# Mutating a nanobody against a Gag-pol polyprotein

The surface this nanobody covered in the models combined short strands, adjoining loops and a charged patch of helix. It belongs to a Gag-pol polyprotein from Pentapetalae, and the sequence used may be a single domain of that protein.

Target: MVAYLRSMNIKTWKSVLFGWTPPQRTLPDGTLIEKPEMEWTVKEREASMENSKALDAIRGCVNINVDILIRTCASAKEAWETLACVFEGTPKA

Starting nanobody: QVQLVESGGGLVQAGGSLRLSCAASGSNFENYNMGWYRQAPGKQRDFLAVITIYDVTTYADSVKGRFTISRDNAKNTAYLQMNSLKVEDTAVYYCAAALRGATRFDYWGQGTQVTVSS

Every structure and effect on binding described here came from computation and an interface score, with no experiment behind it. Residues are numbered sequentially along each chain, without an antibody numbering scheme.

In the starting model, the binder's CDR3 lay along target G19, T21, Q24 and L32, while CDR1 also met Q24 and L32. CDR2 reached target T26 and the helix carrying K43, E44 and A47. All mutations were in the binder, and each variant was compared with the baseline, the best design up to that point.

## T52V/A102I

T52 in CDR2 grazed target Q24, and A102 in CDR3 hydrogen-bonded to that residue through its backbone. Placing branched hydrophobic side chains at both positions was predicted to impair binding. The variant could not be placed reliably on the target, perhaps because these groups suited the polar surroundings of Q24 poorly.

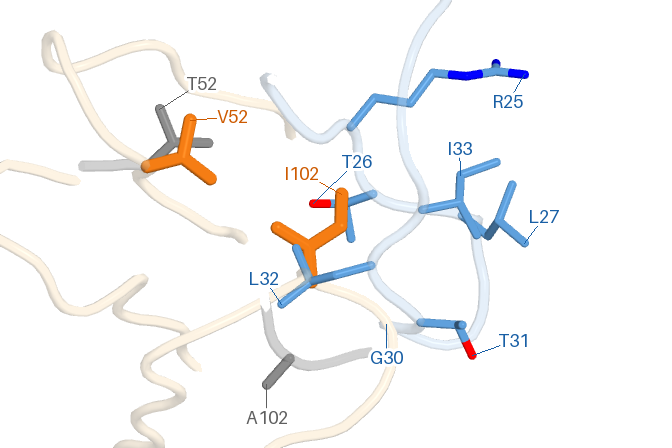
T52V/A102I overlaid on the baseline pose near target T26, L27 and L32, with old side chains gray, new ones orange and target residues blue. The close-ups each come from a single predicted structure, whose polar contacts are dashed; the description keeps to bonds found in a majority of the models.

## G101L/T103Y

Both CDR3 residues bonded through their main chain, G101 to target Q24 and T103 to the backbone of target L32. Predicted affinity was lower with the larger side chains, and the binding mode became uncertain. Backbone hydrogen bonds require a close approach, which added bulk may have prevented.

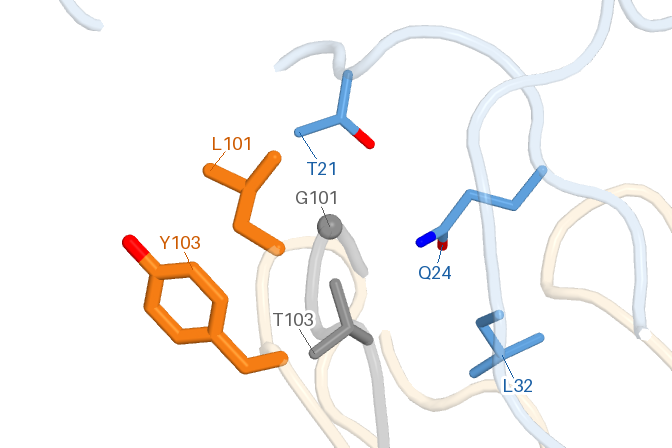
G101L/T103Y overlaid on the baseline pose beside target T21, Q24 and L32.

## R100Q/T103N

In CDR3, R100 hydrogen-bonded to the backbone of target G19 and rested against T21, while T103 paired with the target's L32 backbone. This variant was superior by the score and became the baseline.

Q100 kept the G19 bond, added bonds to the backbone and side chain of target T21, and contacted W20. Binder G101 also gained a backbone bond to T21, and N103 preserved the L32 pairing. Glutamine's amide both donates and accepts hydrogen bonds, which plausibly suited this loop, although neither mutation was tested alone.

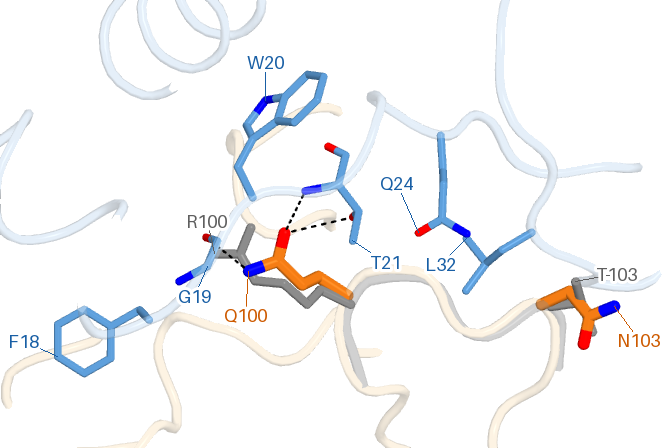
R100Q/T103N with target G19, W20, T21 and L32.

## N28D/N33H

In CDR1, N28 lay against target F18 and N33 hydrogen-bonded to target Q24. The pair of mutations was computed to be favorable, and both were carried forward.

D28 made no consistent target contact. H33 kept the Q24 bond and leaned on target L32, a contact N33 had shown in the starting model but not in the latest baseline. An imidazole offers both polar atoms and a flat face, a likely match for this mixed site, but its share of the gain was not isolated.

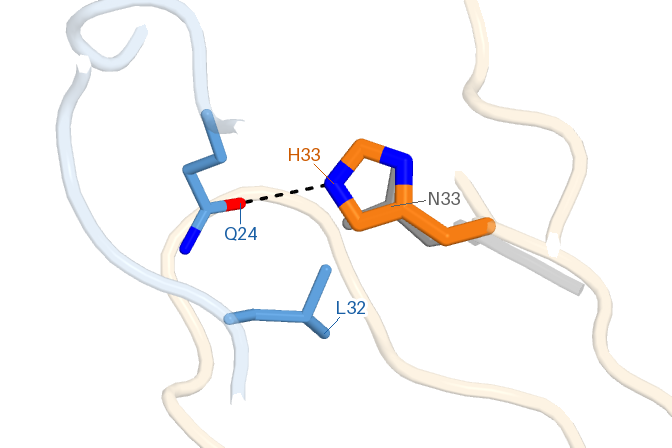
N33H beside target Q24 and L32.

## V56T/Q100R

V56 in CDR2 only brushed target K35, T41 and E44, whereas Q100 hydrogen-bonded to target G19 and T21. The mutations were expected to hurt binding severely, and no dependable complex emerged. Restoring arginine may have cost the T21 bonds, though an effect of T56 could not be excluded.

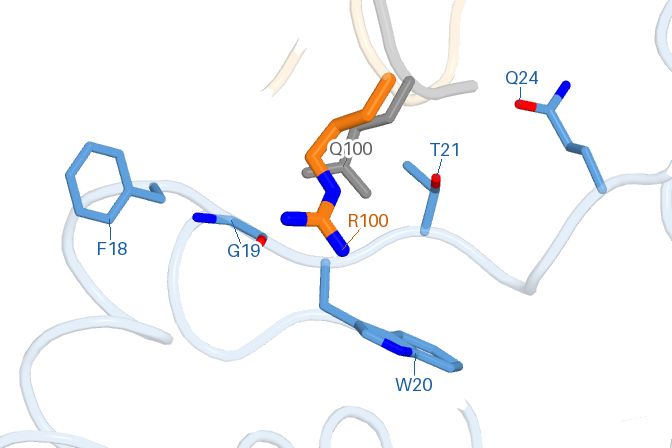
Q100R overlaid on the baseline pose near target G19, W20 and T21.

## Q100P/N103T

Q100 was bonded to the target's G19–T21 loop, and N103 to the backbone of target L32. This combination was inferior by the score. T103 retained the backbone pairing, but P100 merely rested against target T21. Proline has neither a polar side chain nor a backbone NH, so the lost hydrogen bonds were the likely cost.

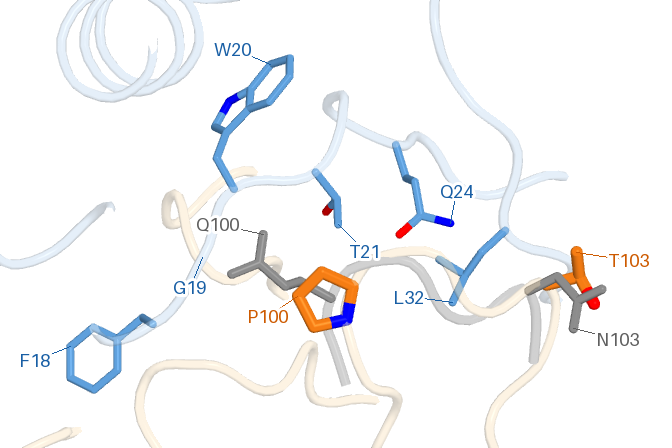
Q100P/N103T with target G19, T21 and L32.

## V50P/N103T

V50 in CDR2 sat against target T26, and N103 again supplied the main-chain link to target L32. Predicted affinity was higher, making this variant the new baseline.

P50 and T103 preserved those contacts, and the differences appeared elsewhere. Binder N31 gained a hydrogen bond to the target's F18 backbone, framework F47 reached target P28, and Q100 regained contact with target W20, while binder T58 left T26. A small shift in seating may explain the gain, which the mutated residues' own contacts did not.

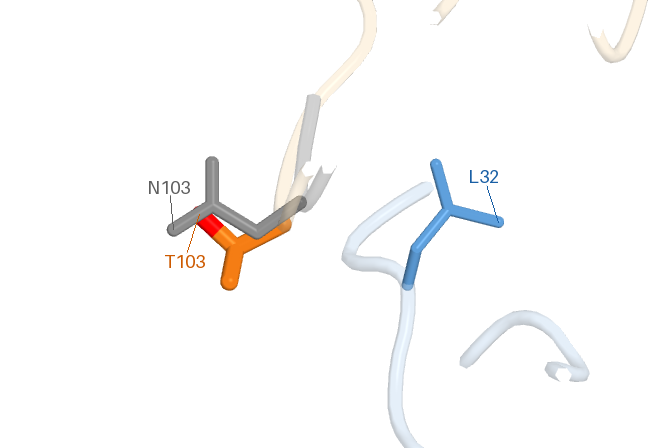
N103T beside target L32.

## E30K/Y54R

E30 in CDR1 contacted target F18, and Y54 in CDR2 lay across target K43, E44 and A47. Introducing positive charge at both positions was computed to be strongly unfavorable, leaving no credible pose. Arginine may have been a poor substitute for a flat ring so near target K43, although the charge reversal at binder position 30 could also have contributed.

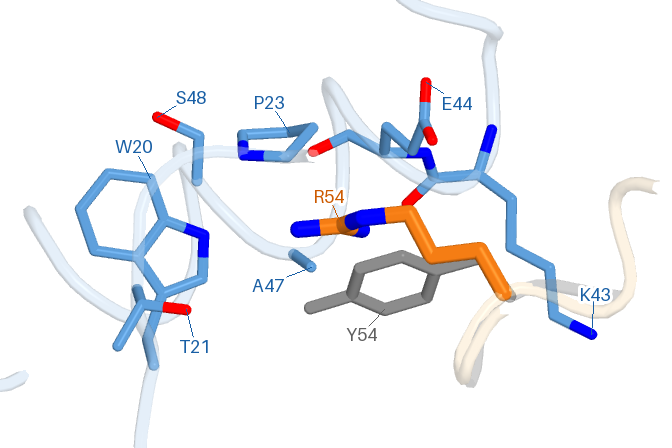
Y54R overlaid on the baseline pose near target K43, E44 and A47.

## G101E/A102H

The backbone of G101 hydrogen-bonded to target T21 and Q24, and that of A102 to Q24. The variant was predicted to impair binding.

H102 kept its bond, but E101 only skimmed the target. Binder Q100 lost its W20 contact and its bond to the T21 backbone, and binder N31 lost its bond to F18. A side chain at position 101 may have displaced a loop that relied on glycine's small size and flexibility.

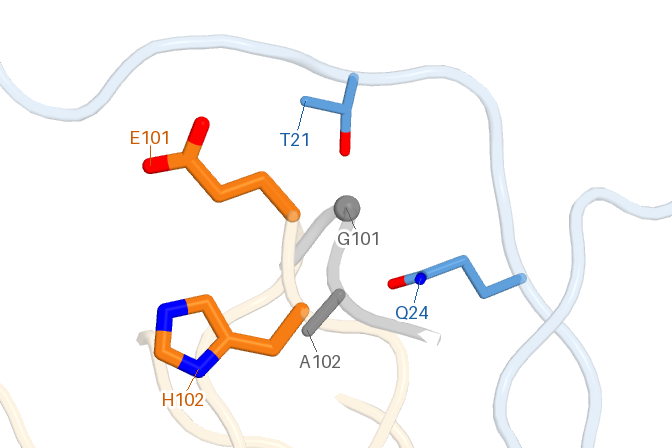
G101E/A102H with target T21 and Q24.

## Q100D/R104N

Q100 engaged target G19, W20 and T21, while R104, also in CDR3, had only marginal contact with target L32. Predicted affinity fell steeply, and the model gave no trustworthy placement. Aspartate is shorter than glutamine and its charged side chain cannot donate hydrogen bonds, so it may have failed to satisfy the target loop. The role of N104 remained unclear.

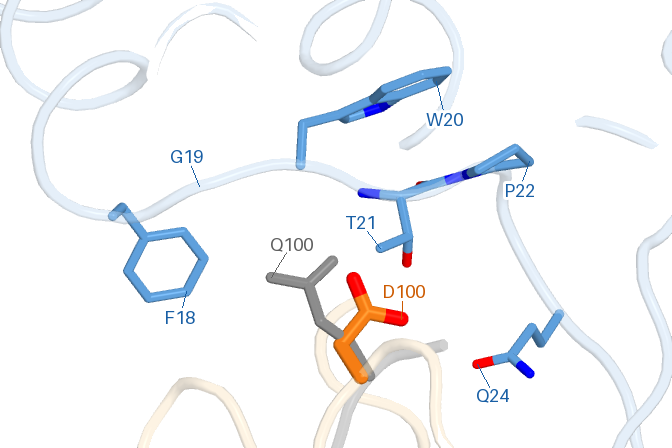
Q100D overlaid on the baseline pose near target G19, W20 and T21.

## Y54W/V56N

Y54 covered target K43, E44 and A47, with V56 at the fringe of target T41 and E44. These mutations were expected to hurt binding. W54 nevertheless covered the same helical residues, and N56 added a hydrogen bond to E44. The contacts did not explain the decline, a reminder that an extra hydrogen bond need not improve a design.

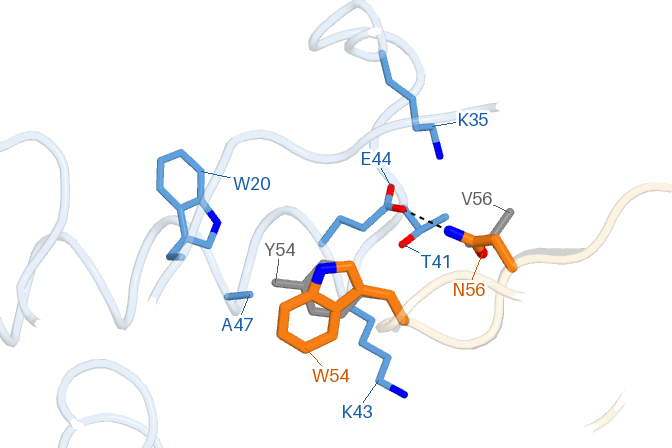
Y54W/V56N with target T41, K43, E44 and A47.

## Y54W/D55N

Beside Y54 on the target helix, binder D55 formed a salt bridge with target K43. Enlarging the ring while neutralizing the acid was far inferior by the score, and the pose was unresolved. Because W54 had remained docked in the preceding variant, loss of the salt bridge was a plausible cause, though D55N was not tested alone.

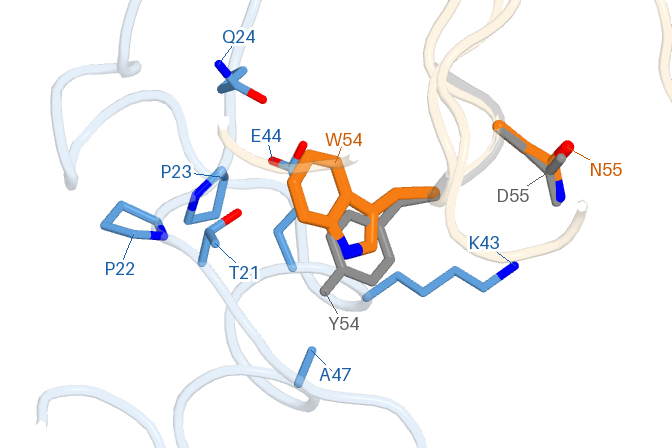
Y54W/D55N overlaid on the baseline pose near target K43, E44 and A47.

## Y54M/Q100F

Y54 lay on the target's K43–A47 patch, and Q100 bonded to its G19–T21 loop. The hydrophobic replacements were predicted to impair binding greatly, with no convincing complex. Methionine lacks tyrosine's flat ring and phenylalanine lacks glutamine's polar groups, so either site could have suffered.

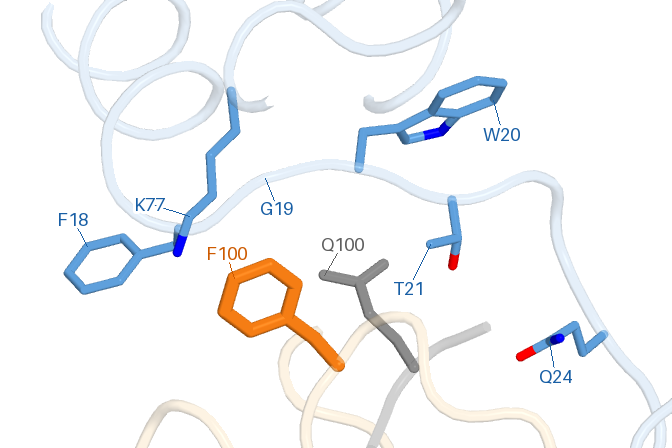
Q100F near target G19, W20 and T21.

## Q100R/G101S

Together, Q100 and G101 hydrogen-bonded to target G19, T21 and Q24. Mutating both was computed to be highly unfavorable.

R100 held only the bond to the G19 backbone, S101 made little more than a glancing contact with T21, and binder N31 lost its bond to target F18. The loss of bonding to T21 and Q24 probably accounted for much of the decline.

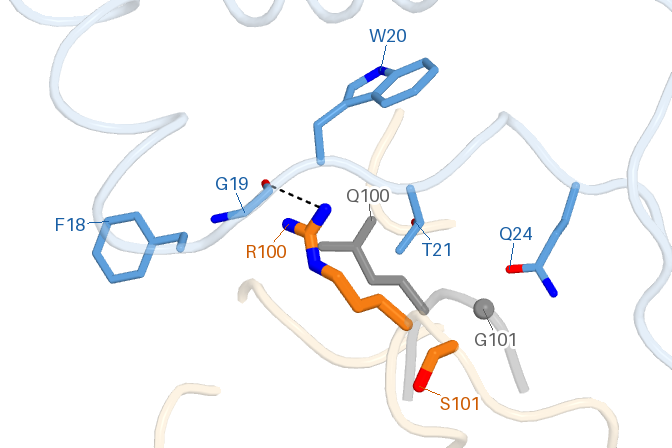
Q100R/G101S with target G19, T21 and Q24.

## G101L/F105G

G101 bonded through its backbone to target T21 and Q24, and F105 in CDR3 rested on target G30 and L32. Predicted affinity was much lower, and the binder found no well-defined position. Leucine may have crowded a close approach, while glycine removed the ring that had covered L32.

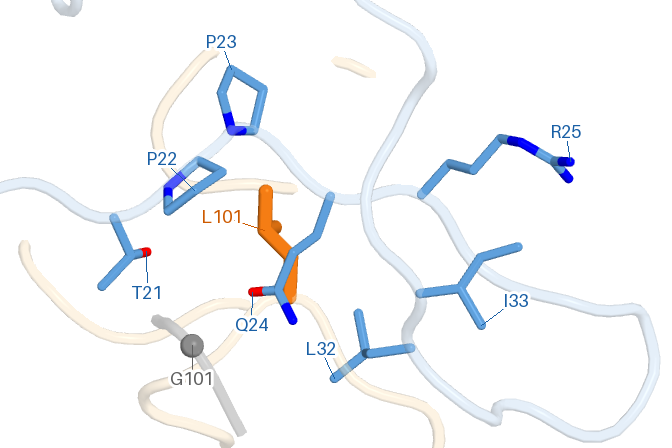
G101L overlaid on the baseline pose near target T21, Q24 and L32.

## Y54R/A102T

Y54 contacted target K43, E44 and A47, and the A102 backbone bonded to target Q24. This pair was expected to hurt binding badly, and its docking was unreliable. Arginine may again have mismatched the helix, or threonine's branching may have strained CDR3, as isoleucine's could have earlier.

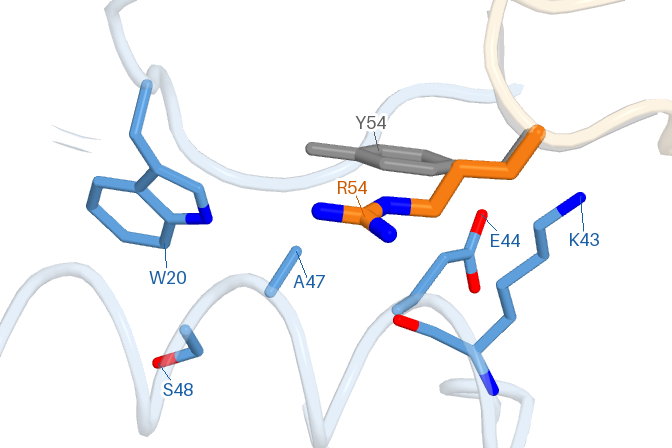
Y54R overlaid on the baseline pose near target K43, E44 and A47.

## H33K/P50H

H33 hydrogen-bonded to target Q24 and touched L32, while P50 sat against target T26. By the score, the variant was markedly inferior, and no pose could be assigned with confidence. Flexible, charged lysine may have fitted L32 poorly, and histidine may have been too large beside T26.

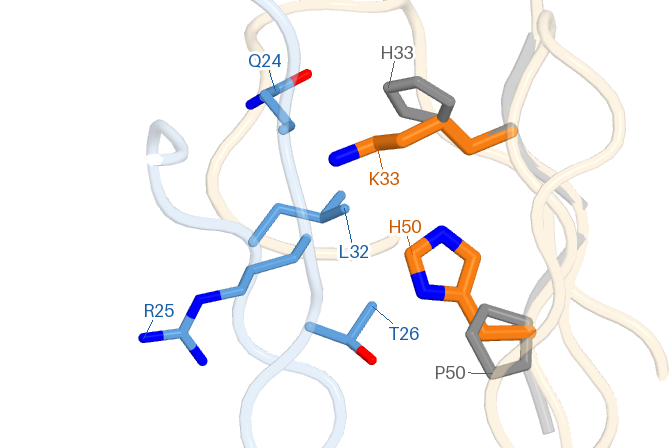
H33K/P50H overlaid on the baseline pose near target Q24, T26 and L32.

## The resulting design and the target's preferences

The best design was the baseline established by V50P/N103T. With position 103 back to threonine, it differed from the start by N28D/N33H/V50P/R100Q. Its predicted affinity was much higher than the starting nanobody's, although its modelled interface was only moderately confident.

Final nanobody: QVQLVESGGGLVQAGGSLRLSCAASGSDFENYHMGWYRQAPGKQRDFLAPITIYDVTTYADSVKGRFTISRDNAKNTAYLQMNSLKVEDTAVYYCAAALQGATRFDYWGQGTQVTVSS

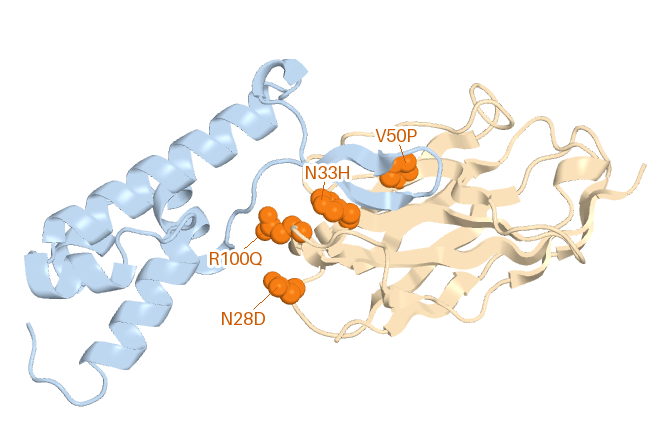
The final complex, with the target pale blue, the binder pale orange and side chains that differ from the start shown as orange spheres.

Because mutations came in pairs, preferences at single positions remain inferences. The predictions favored a CDR3 held close to the target, with a neutral amide at Q100 bonding to target G19 and T21, and small G101 and A102 presenting their backbone to target Q24. Binder position 103 paired with the L32 backbone as either threonine or asparagine.

Around this core, the favored design had rings at H33 and F105 against target L32, with H33 also bonding to Q24. Compact P50 and aromatic F47 covered target T26, and binder E30 and N31 met target F18. At the helix, the predictions favored tyrosine at binder position 54 and an acid at 55 facing target K43.

The changes to avoid, by these predictions, were any side chain at binder position 101, added bulk at 102, and charged or hydrophobic replacements for Q100. Variants that replaced Y54, neutralized D55 or removed the F105 ring also scored worse.